Redesigning a minibinder against a Vibrio chromosome segregation ATPase

Target, a Vibrio chromosome segregation ATPase or possibly one domain of it: MIISSHTLVEDKSQALLGVDLNSNKIRDDVDEVLSQLAMSEVDKEFITRYIKYSFGILAYDFSKNMAESRTFANSIYEELAKVRHCYKQTGVDGKDLYDSINAINILIFNTYERIVAYFNYESYIDVLNTNDKIVYDC

Starting binder, 74 residues long: MKSAEEVVEEALKLPTAEEIAEKIREYLKEKGPDKAIALLLLFSKIEAAYEEGDIEPEIEYILRKTILKEYFSQ

Structure prediction before any mutation:
Amino acid sequence: MIISSHTLVEDKSQALLGVDLNSNKIRDDVDEVLSQLAMSEVDKEFITRYIKYSFGILAYDFSKNMAESRTFANSIYEELAKVRHCYKQTGVDGKDLYDSINAINILIFNTYERIVAYFNYESYIDVLNTNDKIVYDC
Amino acid sequence: MKSAEEVVEEALKLPTAEEIAEKIREYLKEKGPDKAIALLLLFSKIEAAYEEGDIEPEIEYILRKTILKEYFSQ
């Protein structure tokens, strides 16, 4: 799924989480994109789940405790992988799935500070060990 | 101008992880101030390649380490 809105005003505030007026753990500009997309309720459920975990990356302070940061990052990585796997099991085309994820990432991590948070998250992932241990239960 | 997707697809045809990493480094050098966005897209494409069975786990590991090394060397 490709985001194609030409009128979206992105939240580029310095606060990592940005503005979330309805307190649903999704930044308001991302909520607006979700409301504009013509997608099934199943697609919306998986995309929303992916977005909420991704905002968890922006909500977490990776600077304070290396071991806790590693645990958190690998936990989020696992949950995101499960969402991708389970969404693919609904029959969505793989290219469409990854195009949607790319668009979501660009939207969520749309400032320098937000991209820094994403790379801090990535730096803690033990990909070999975590990939081997993921239990897919859809 | 090639997309991140095209660069990863071409790089993955190379026979060694070192050659793949060099191809990715050349792409990132070309991007200049947009490098952070390019890195983000490369992570997503590498995840897709692994999950589709297009690359082995060890190659995914090496590529992720290469991208992180490029990011932190700035």
């Amino acid at each position: 799924m490709i985001i194609s809105s030409h009128t979206l005003v992105e939240d580029k505030s310095q606060a990592l989480l940005g503005v979330d007026l309805n307190s649903n753990k999704i930044r308001d500009d991302v909520d607006e994109v979700l409301s504009q997309l013509a997608m099934s309720e199943v697609d919306k459920e998986f995309i929303t789940r992916y977005i909420k975990y991704s905002f968890g990356i922006l909500a977490y302070d990776f600077s304070k405790n290396m071991a806790e940061s590693r645990t958190f990052a690998n936990s989020i990585y696992e949950e995101l992988a499960k969402v991708r796997h389970c969404y693919k099991q609904t029959g969505v085309d793989g290219k469409d799935l990854y195009d949607s994820i790319n668009a979501i990432n660009i939207l969520i991590f749309n400032t320098y500070e937000r991209i820094v948070a994403y790379f801090n998250y990535e730096s803690y992932i033990d990909v070999l060990n975590t990939n081997d241990k993921i239990v897919y239960d859809c | 101008m090639k997309s991140a997707e095209e660069v990863v697809e071409e790089a993955l045809k190379l026979p060694t992880a070192e050659e793949i990493a060099e191809k990715i480094r050349e792409y990132l050098k070309e991007k200049g101030p947009d490098k952070a966005i390019a890195l983000l897209l490369l992570f997503s494409k590498i995840e897709a390649a692994y999950e589709e069975g297009d690359i082995e786990p060890e190659i995914e590991y090496i590529l992720r380490k290469t991208i992180l090394k490029e990011y932190f060397s700035q």

The site on the target is mostly helical. It includes a polar stretch around Arg84, Lys88, Asp99 and Asn102, and a more hydrophobic stretch running from Ile106 past Phe119 to Leu128. The binder faces it mainly with helices 3 and 4. Below, residues numbered up to 74 are the binder's, and all higher numbers are the target's.

However plausible they look, the structures and binding effects here are all computed, not measured. Each variant is made from the working design, the best so far, and replaces it only by doing better.

What happens when the starting binder receives Leu40→Ala and Leu41→Trp, both in helix 3?

Result: The pair is disfavored by the calculation and is dropped. Leu40 lay against target Asn105 and Tyr118, and Leu41 against Asn102 and Ile106. The variant cannot be placed reliably, so its contacts are unknown. Alanine may leave a gap, or tryptophan may crowd its neighbors.

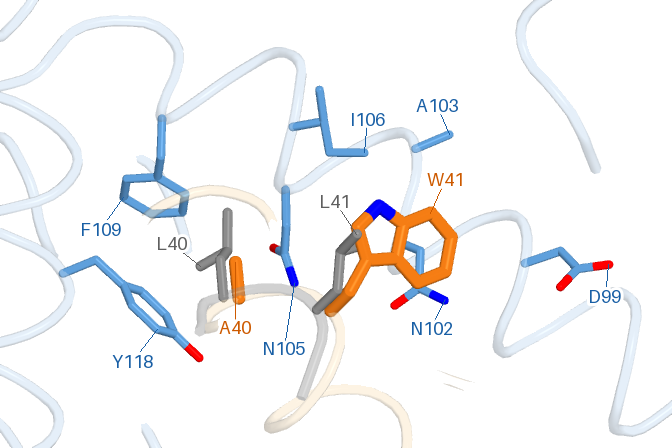
Leu40→Ala and Leu41→Trp overlaid on the earlier pose near target Asn102, Asn105, Ile106 and Tyr118, with old side chains gray, new ones orange and target residues blue. These views use one predicted model apiece and draw its polar contacts as dashes; the description keeps to bonds found in a majority of the models.

How does the binder fare with Tyr61→Gly and Arg64→Met in helix 4?

Result: This variant underperforms in silico, so the starting design stays. Tyr61 covered target Val127 and Leu128, while Arg64 touched Val127 and formed a salt bridge with Glu122. No trustworthy pose emerges. Glycine removes the ring and tends to destabilize helices, and methionine cannot pair with a charge, so either could be responsible.

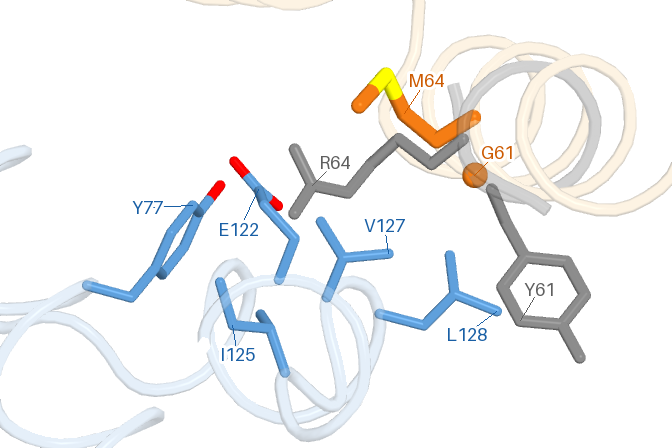
Tyr61→Gly and Arg64→Met overlaid on the earlier pose near target Glu122, Val127 and Leu128.

What follows from Leu39→Met in helix 3 with Glu60→His in helix 4?

Result: The modelled interface improves greatly, and this becomes the working design. Met39 meets target Phe119, as leucine did. Position 60 trades a hydrogen bond to Asn131 for contact with Val127. Binder Glu47 also gains a hydrogen bond to Tyr77 and no longer sits close to the like charge of Glu122. Relief of that repulsion may contribute, though neither change can be credited alone.

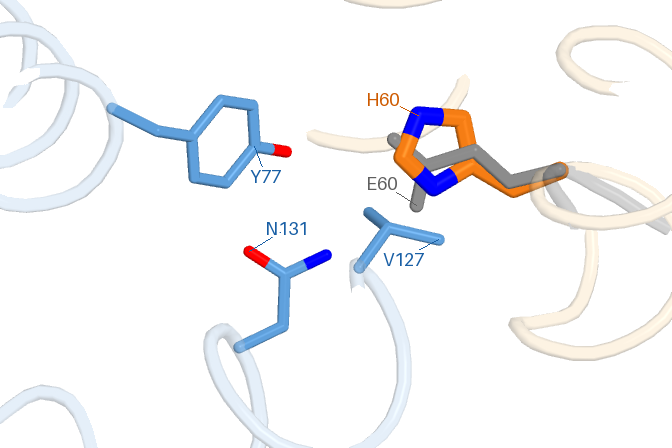
Glu60→His with target Tyr77, Val127 and Asn131.

What is the effect of Tyr71→Phe alone, in helix 4?

Result: It is predicted to bind more tightly and is kept. Tyrosine touched target Val116 and Phe119, and phenylalanine reaches Tyr112 and Ile115 as well. Losing the hydroxyl probably lets the ring settle into this hydrophobic patch without burying a polar group. The gain comes even though binder Glu47 loses its bonds to Tyr77 and Arg84.

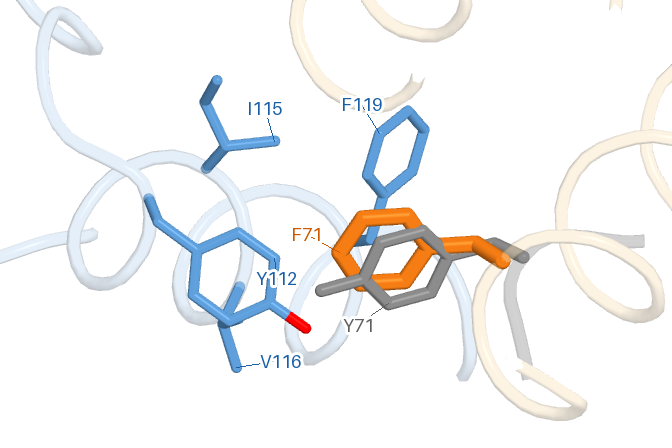
Tyr71→Phe with target Tyr112, Ile115, Val116 and Phe119.

Do Met39→Ile and Glu51→His, both in helix 3, make a difference?

Result: The prediction is essentially unchanged, and neither is adopted. Ile39 still rests against target Phe119. His51 stays in contact with Arg84 and Tyr98, but a hydrogen bond to Arg84 replaces glutamate's salt bridge, and the hydrogen bond to Tyr98 goes. New contacts from binder Leu40 to Ile115 and Phe119 may offset the losses.

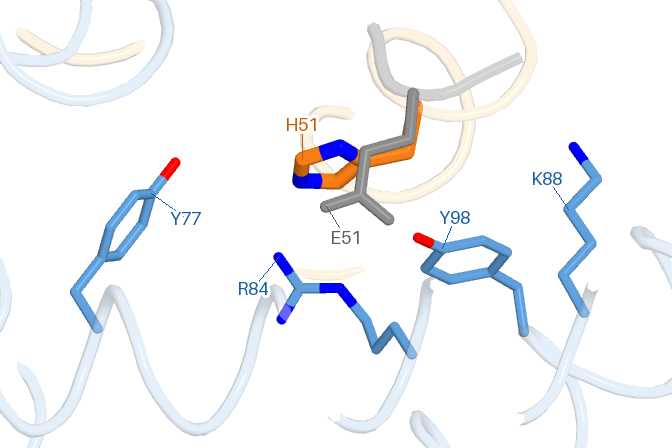
Glu51→His with target Arg84 and Tyr98.

How do Ile37→Leu and Phe43→Ile in helix 3 compare with the working design?

Result: They outperform it in silico, and both are carried forward. Position 37 only grazes target Ile106 and Ile115 before and after. Ile43 keeps phenylalanine's contacts with Tyr118 and Phe119 but no longer presses against charged Glu122. The smaller side chain may let the helix seat better, since binder Ser44 now hydrogen-bonds to Asn102 and Glu47 to Tyr77.

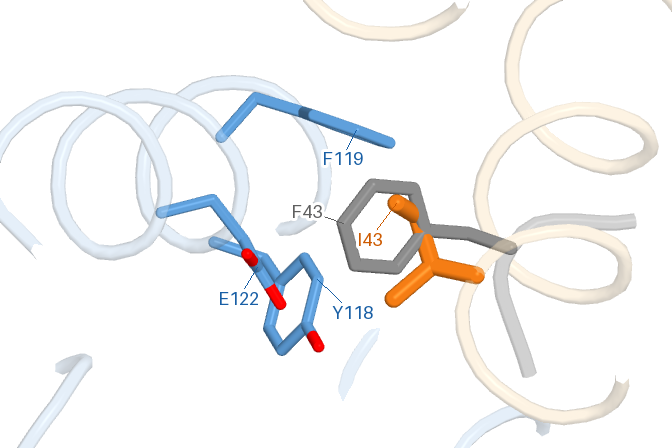
Phe43→Ile with target Tyr118, Phe119 and Glu122.

What about Leu40→Trp with Glu51→Asp, again in helix 3?

Result: The modelled interface deteriorates sharply, and the variant is discarded. Leu40 leaned on target Tyr118, whereas tryptophan also spreads across Asn102, Asn105, Ile106, Phe109 and Phe119. Asp51 retains the salt bridge to Arg84 and hydrogen bond to Tyr98. Touching more of the target need not mean fitting it: binder Ile43, Glu47 and Glu52 all lose packing, perhaps because the large ring displaces the helix.

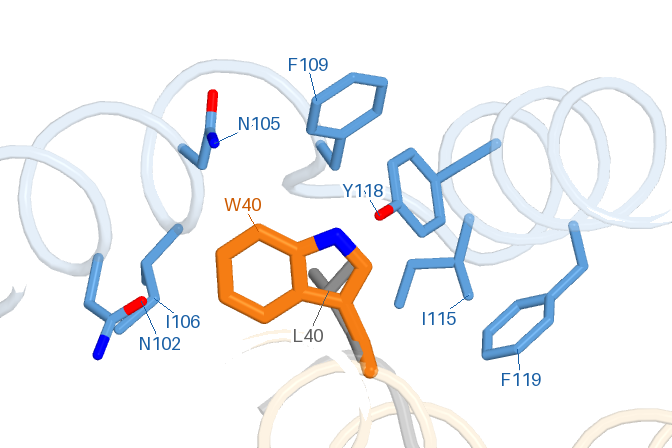
Leu40→Trp with target Asn105, Ile106, Phe109, Tyr118 and Phe119.

Where does Ala48→Met in helix 3 with Phe72→His in helix 4 leave the design?

Result: It comes out about level, so the working design stands. Met48 adds target Leu97 to alanine's contact with Tyr98, but binder Glu51 and Glu52 lose interactions with that tyrosine. His72 only brushes Phe119 and Ser123, where phenylalanine lay firmly. Gains and losses may cancel, or neither position may matter much.

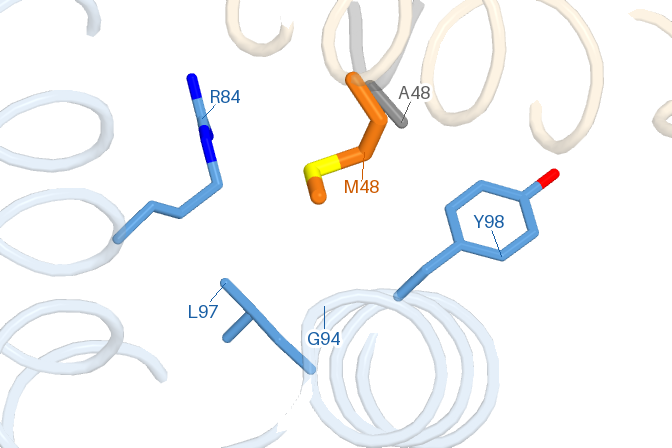
Ala48→Met with target Leu97 and Tyr98.

What comes of Arg64→Phe and Phe72→Leu in helix 4?

Result: The calculation strongly disfavors them, and they are not kept. The binder has no dependable placement. Phenylalanine cannot replace Arg64's salt bridge to target Glu122. That loss is the likelier cause, since the previous variant gave up Phe72's packing against Phe119 and Ser123 at no net cost.

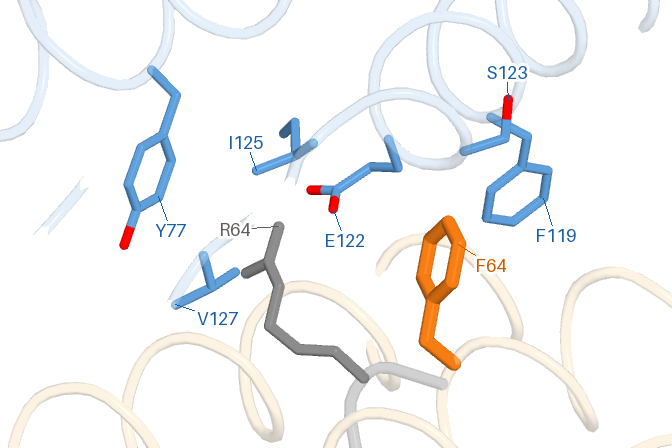
Arg64→Phe with target Glu122 and Val127.

How does helix 3 respond to Leu40→Asp and Glu52→Gln?

Result: This variant is predicted to bind far more weakly and is set aside. Its pose is too uncertain to show contacts. Aspartate would put a charge where leucine met the ring of target Tyr118, which is probably costly. Glutamine, being neutral, also forfeits Glu52's salt bridge to Lys88.

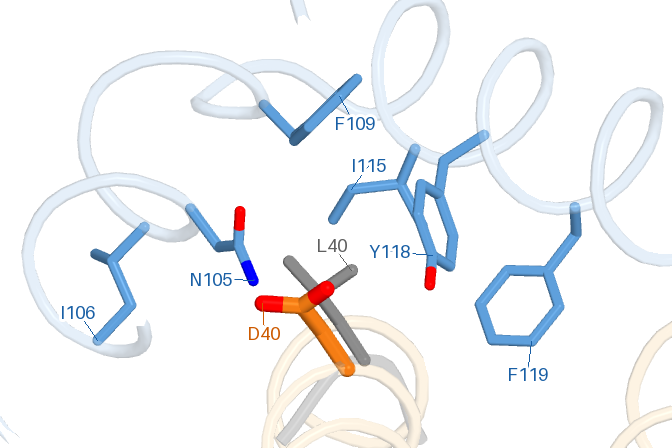
Leu40→Asp overlaid on the earlier pose near target Phe109, Ile115 and Tyr118.

What do Leu68→Arg and Phe71→Tyr do in helix 4?

Result: Together they are expected to hurt, so both are dropped. Arg68 forms a salt bridge with target Glu122 and hydrogen bonds to the backbone of Glu122 and Ile125, but abandons leucine's packing against Phe119 and Ser123. Tyr71 keeps Phe119 and loses Ile115 and Val116. The new polar bonds apparently do not repay the lost hydrophobic contact.

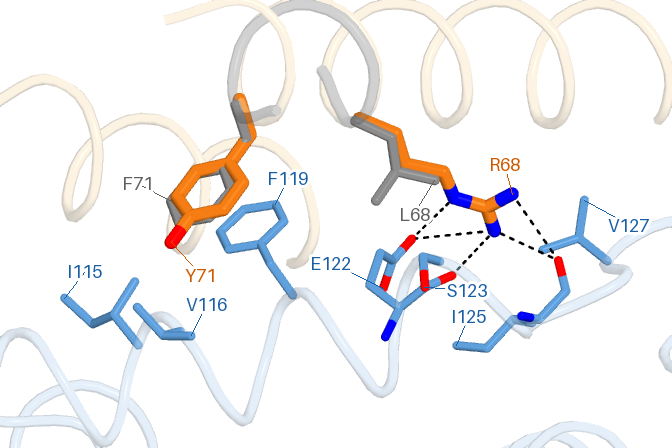
Leu68→Arg and Phe71→Tyr with target Ile115, Val116, Phe119, Glu122 and Ile125.

What happens with Lys45→Tyr in helix 3 and Phe72→Lys in helix 4?

Result: The pair is favored by the calculation and joins the working design. Lys45 hardly reached target Asp99 and Asn102, while tyrosine hydrogen-bonds to both and lies against Asn102. Lys72 gives up Phe119 and only skims Ser123. Binder Leu40 also gains contact with Phe109. Tyr45 is the more obvious source of the gain, though it is not tested alone.

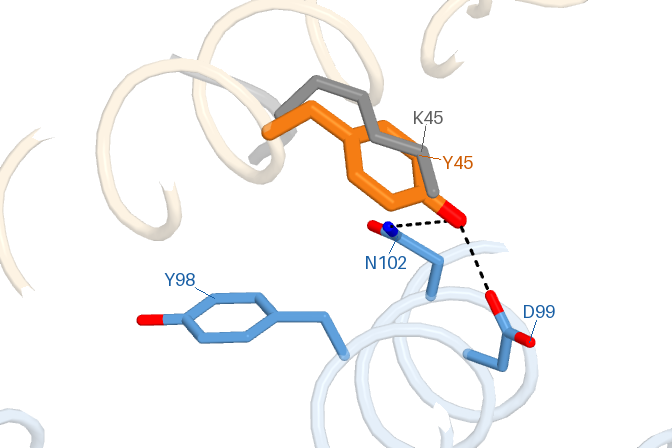
Lys45→Tyr with target Tyr98, Asp99 and Asn102.

How do Glu52→Asp in helix 3 and Tyr61→Phe in helix 4 perform?

Result: The calculation finds little to choose between the designs, and the working one remains. The shorter Asp52 loses the salt bridge to target Lys88, but binder Glu51 takes it over, which may cushion the change. Phe61 keeps Leu128 and lets go of Val127, suggesting that tyrosine's hydroxyl is not essential here.

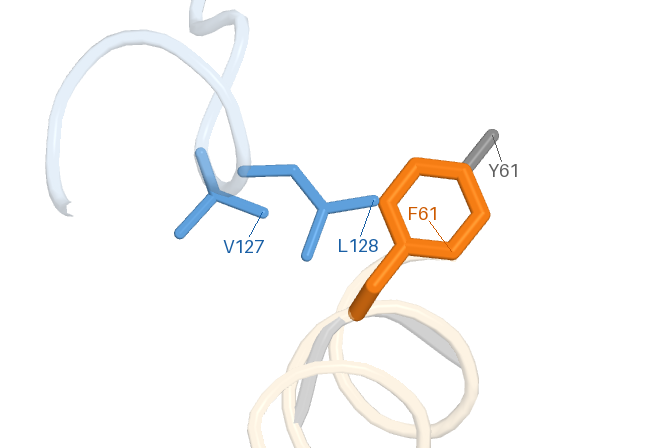
Tyr61→Phe with target Val127 and Leu128.

What is the outcome of Leu40→Phe in helix 3 with Phe71→Tyr in helix 4?

Result: The variant underperforms by a wide margin in silico and is rejected. Phe40 adds target Asn105 to leucine's contacts with Phe109 and Tyr118, but nearby binder Leu41 loses its contact with Asn102 and Tyr45 its hydrogen bond there. Tyr71 withdraws from Tyr112, Ile115 and Val116, keeping only Phe119. The hydroxyl is a likely liability, and extra bulk at position 40 may add to it.

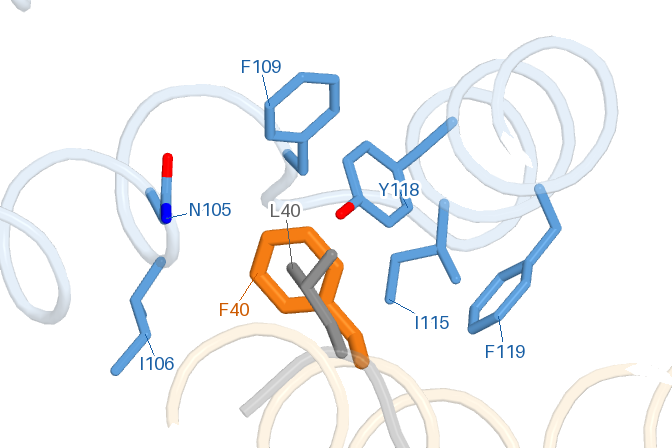
Leu40→Phe with target Asn105, Phe109 and Tyr118.

What results from Tyr50→Lys in helix 3 and Leu68→Asn in helix 4?

Result: The modelled interface deteriorates, and neither is retained. Lys50 preserves tyrosine's contact with target Asn131 and adds hydrogen bonds to it and Tyr77. Asn68, however, makes only glancing contact where leucine sat against Phe119 and Ser123, and binder His60 and Tyr61 slip off Val127. As with arginine at 68, lost nonpolar packing seems to outweigh new hydrogen bonds.

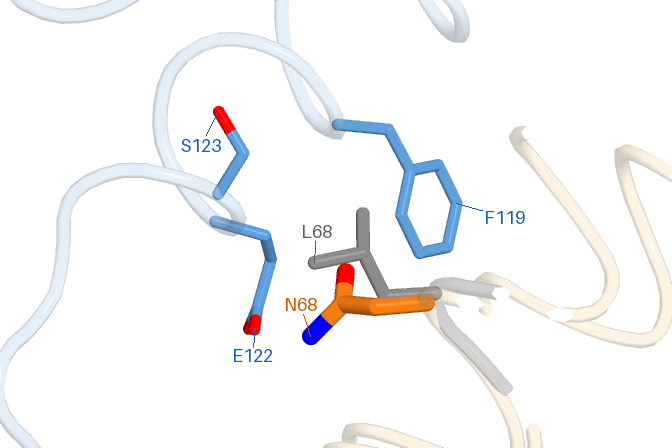
Leu68→Asn with target Phe119, Glu122 and Ser123.

How does the design fare with Ala36→Lys and Glu52→Gly in helix 3?

Result: These changes are expected to hurt severely and are left out. Ala36 nestled against target Tyr112 and Ile115, whereas the long, charged lysine keeps only Tyr112. Gly52 offers Lys88 a backbone hydrogen bond in place of a salt bridge and may loosen the helix. Binder Tyr45 loses Asn102 and Glu51 loses its salt bridge to Arg84, suggesting that helix 3 has shifted.

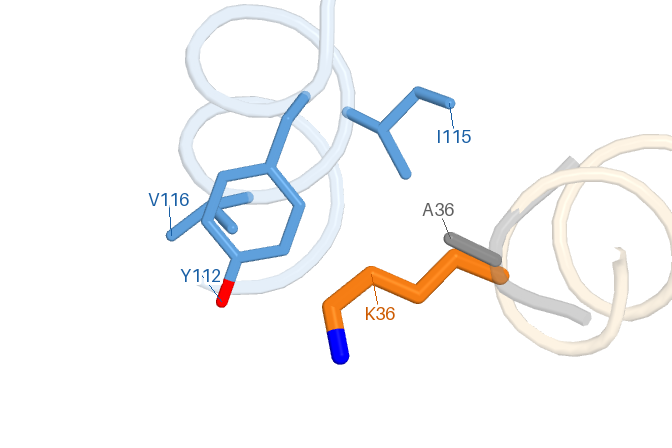
Ala36→Lys with target Tyr112, Ile115 and Val116.

The best design overall carries Ile37→Leu, Leu39→Met, Phe43→Ile, Lys45→Tyr, Glu60→His, Tyr71→Phe and Phe72→Lys. It far outperforms the starting binder in silico, and its interface is modelled with confidence.

Final binder: MKSAEEVVEEALKLPTAEEIAEKIREYLKEKGPDKALAMLLLISYIEAAYEEGDIEPEIHYILRKTILKEFKSQ

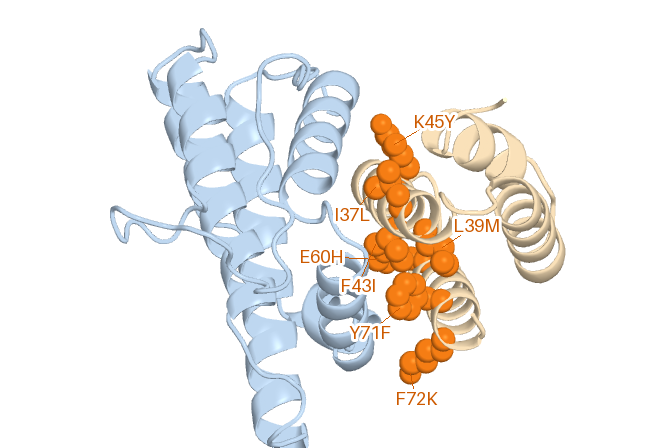
The whole final complex, with the target pale blue, the binder pale orange and side chains that differ from the start as orange spheres.

What does this target want from a binder? The predictions favor a close nonpolar fit around target Phe119, supplied by binder Met39, Ile43, Ile67, Leu68 and Phe71. Phenylalanine over tyrosine at 71 is the best-supported choice, as the only change tested alone. Beside this patch, they favor a small residue at 36 and leucine at 40, where variants with smaller, larger or charged replacements all did worse.

Around that core, the predictions favor Tyr45 hydrogen-bonding to target Asp99 and Asn102, Arg64 pairing with Glu122, and His60 and an aromatic residue at 61 covering Val127 and Leu128. Acidic residues at 47, 51 and 52 complement target Arg84 and Lys88, with some room for substitution, and position 72 need not be hydrophobic. The calculations argue against aromatic bulk at 40, polar or charged replacements at 36, 40, 68 and 71, removal of Arg64, and glycine in the contact helices, though most of these warnings rest on paired changes.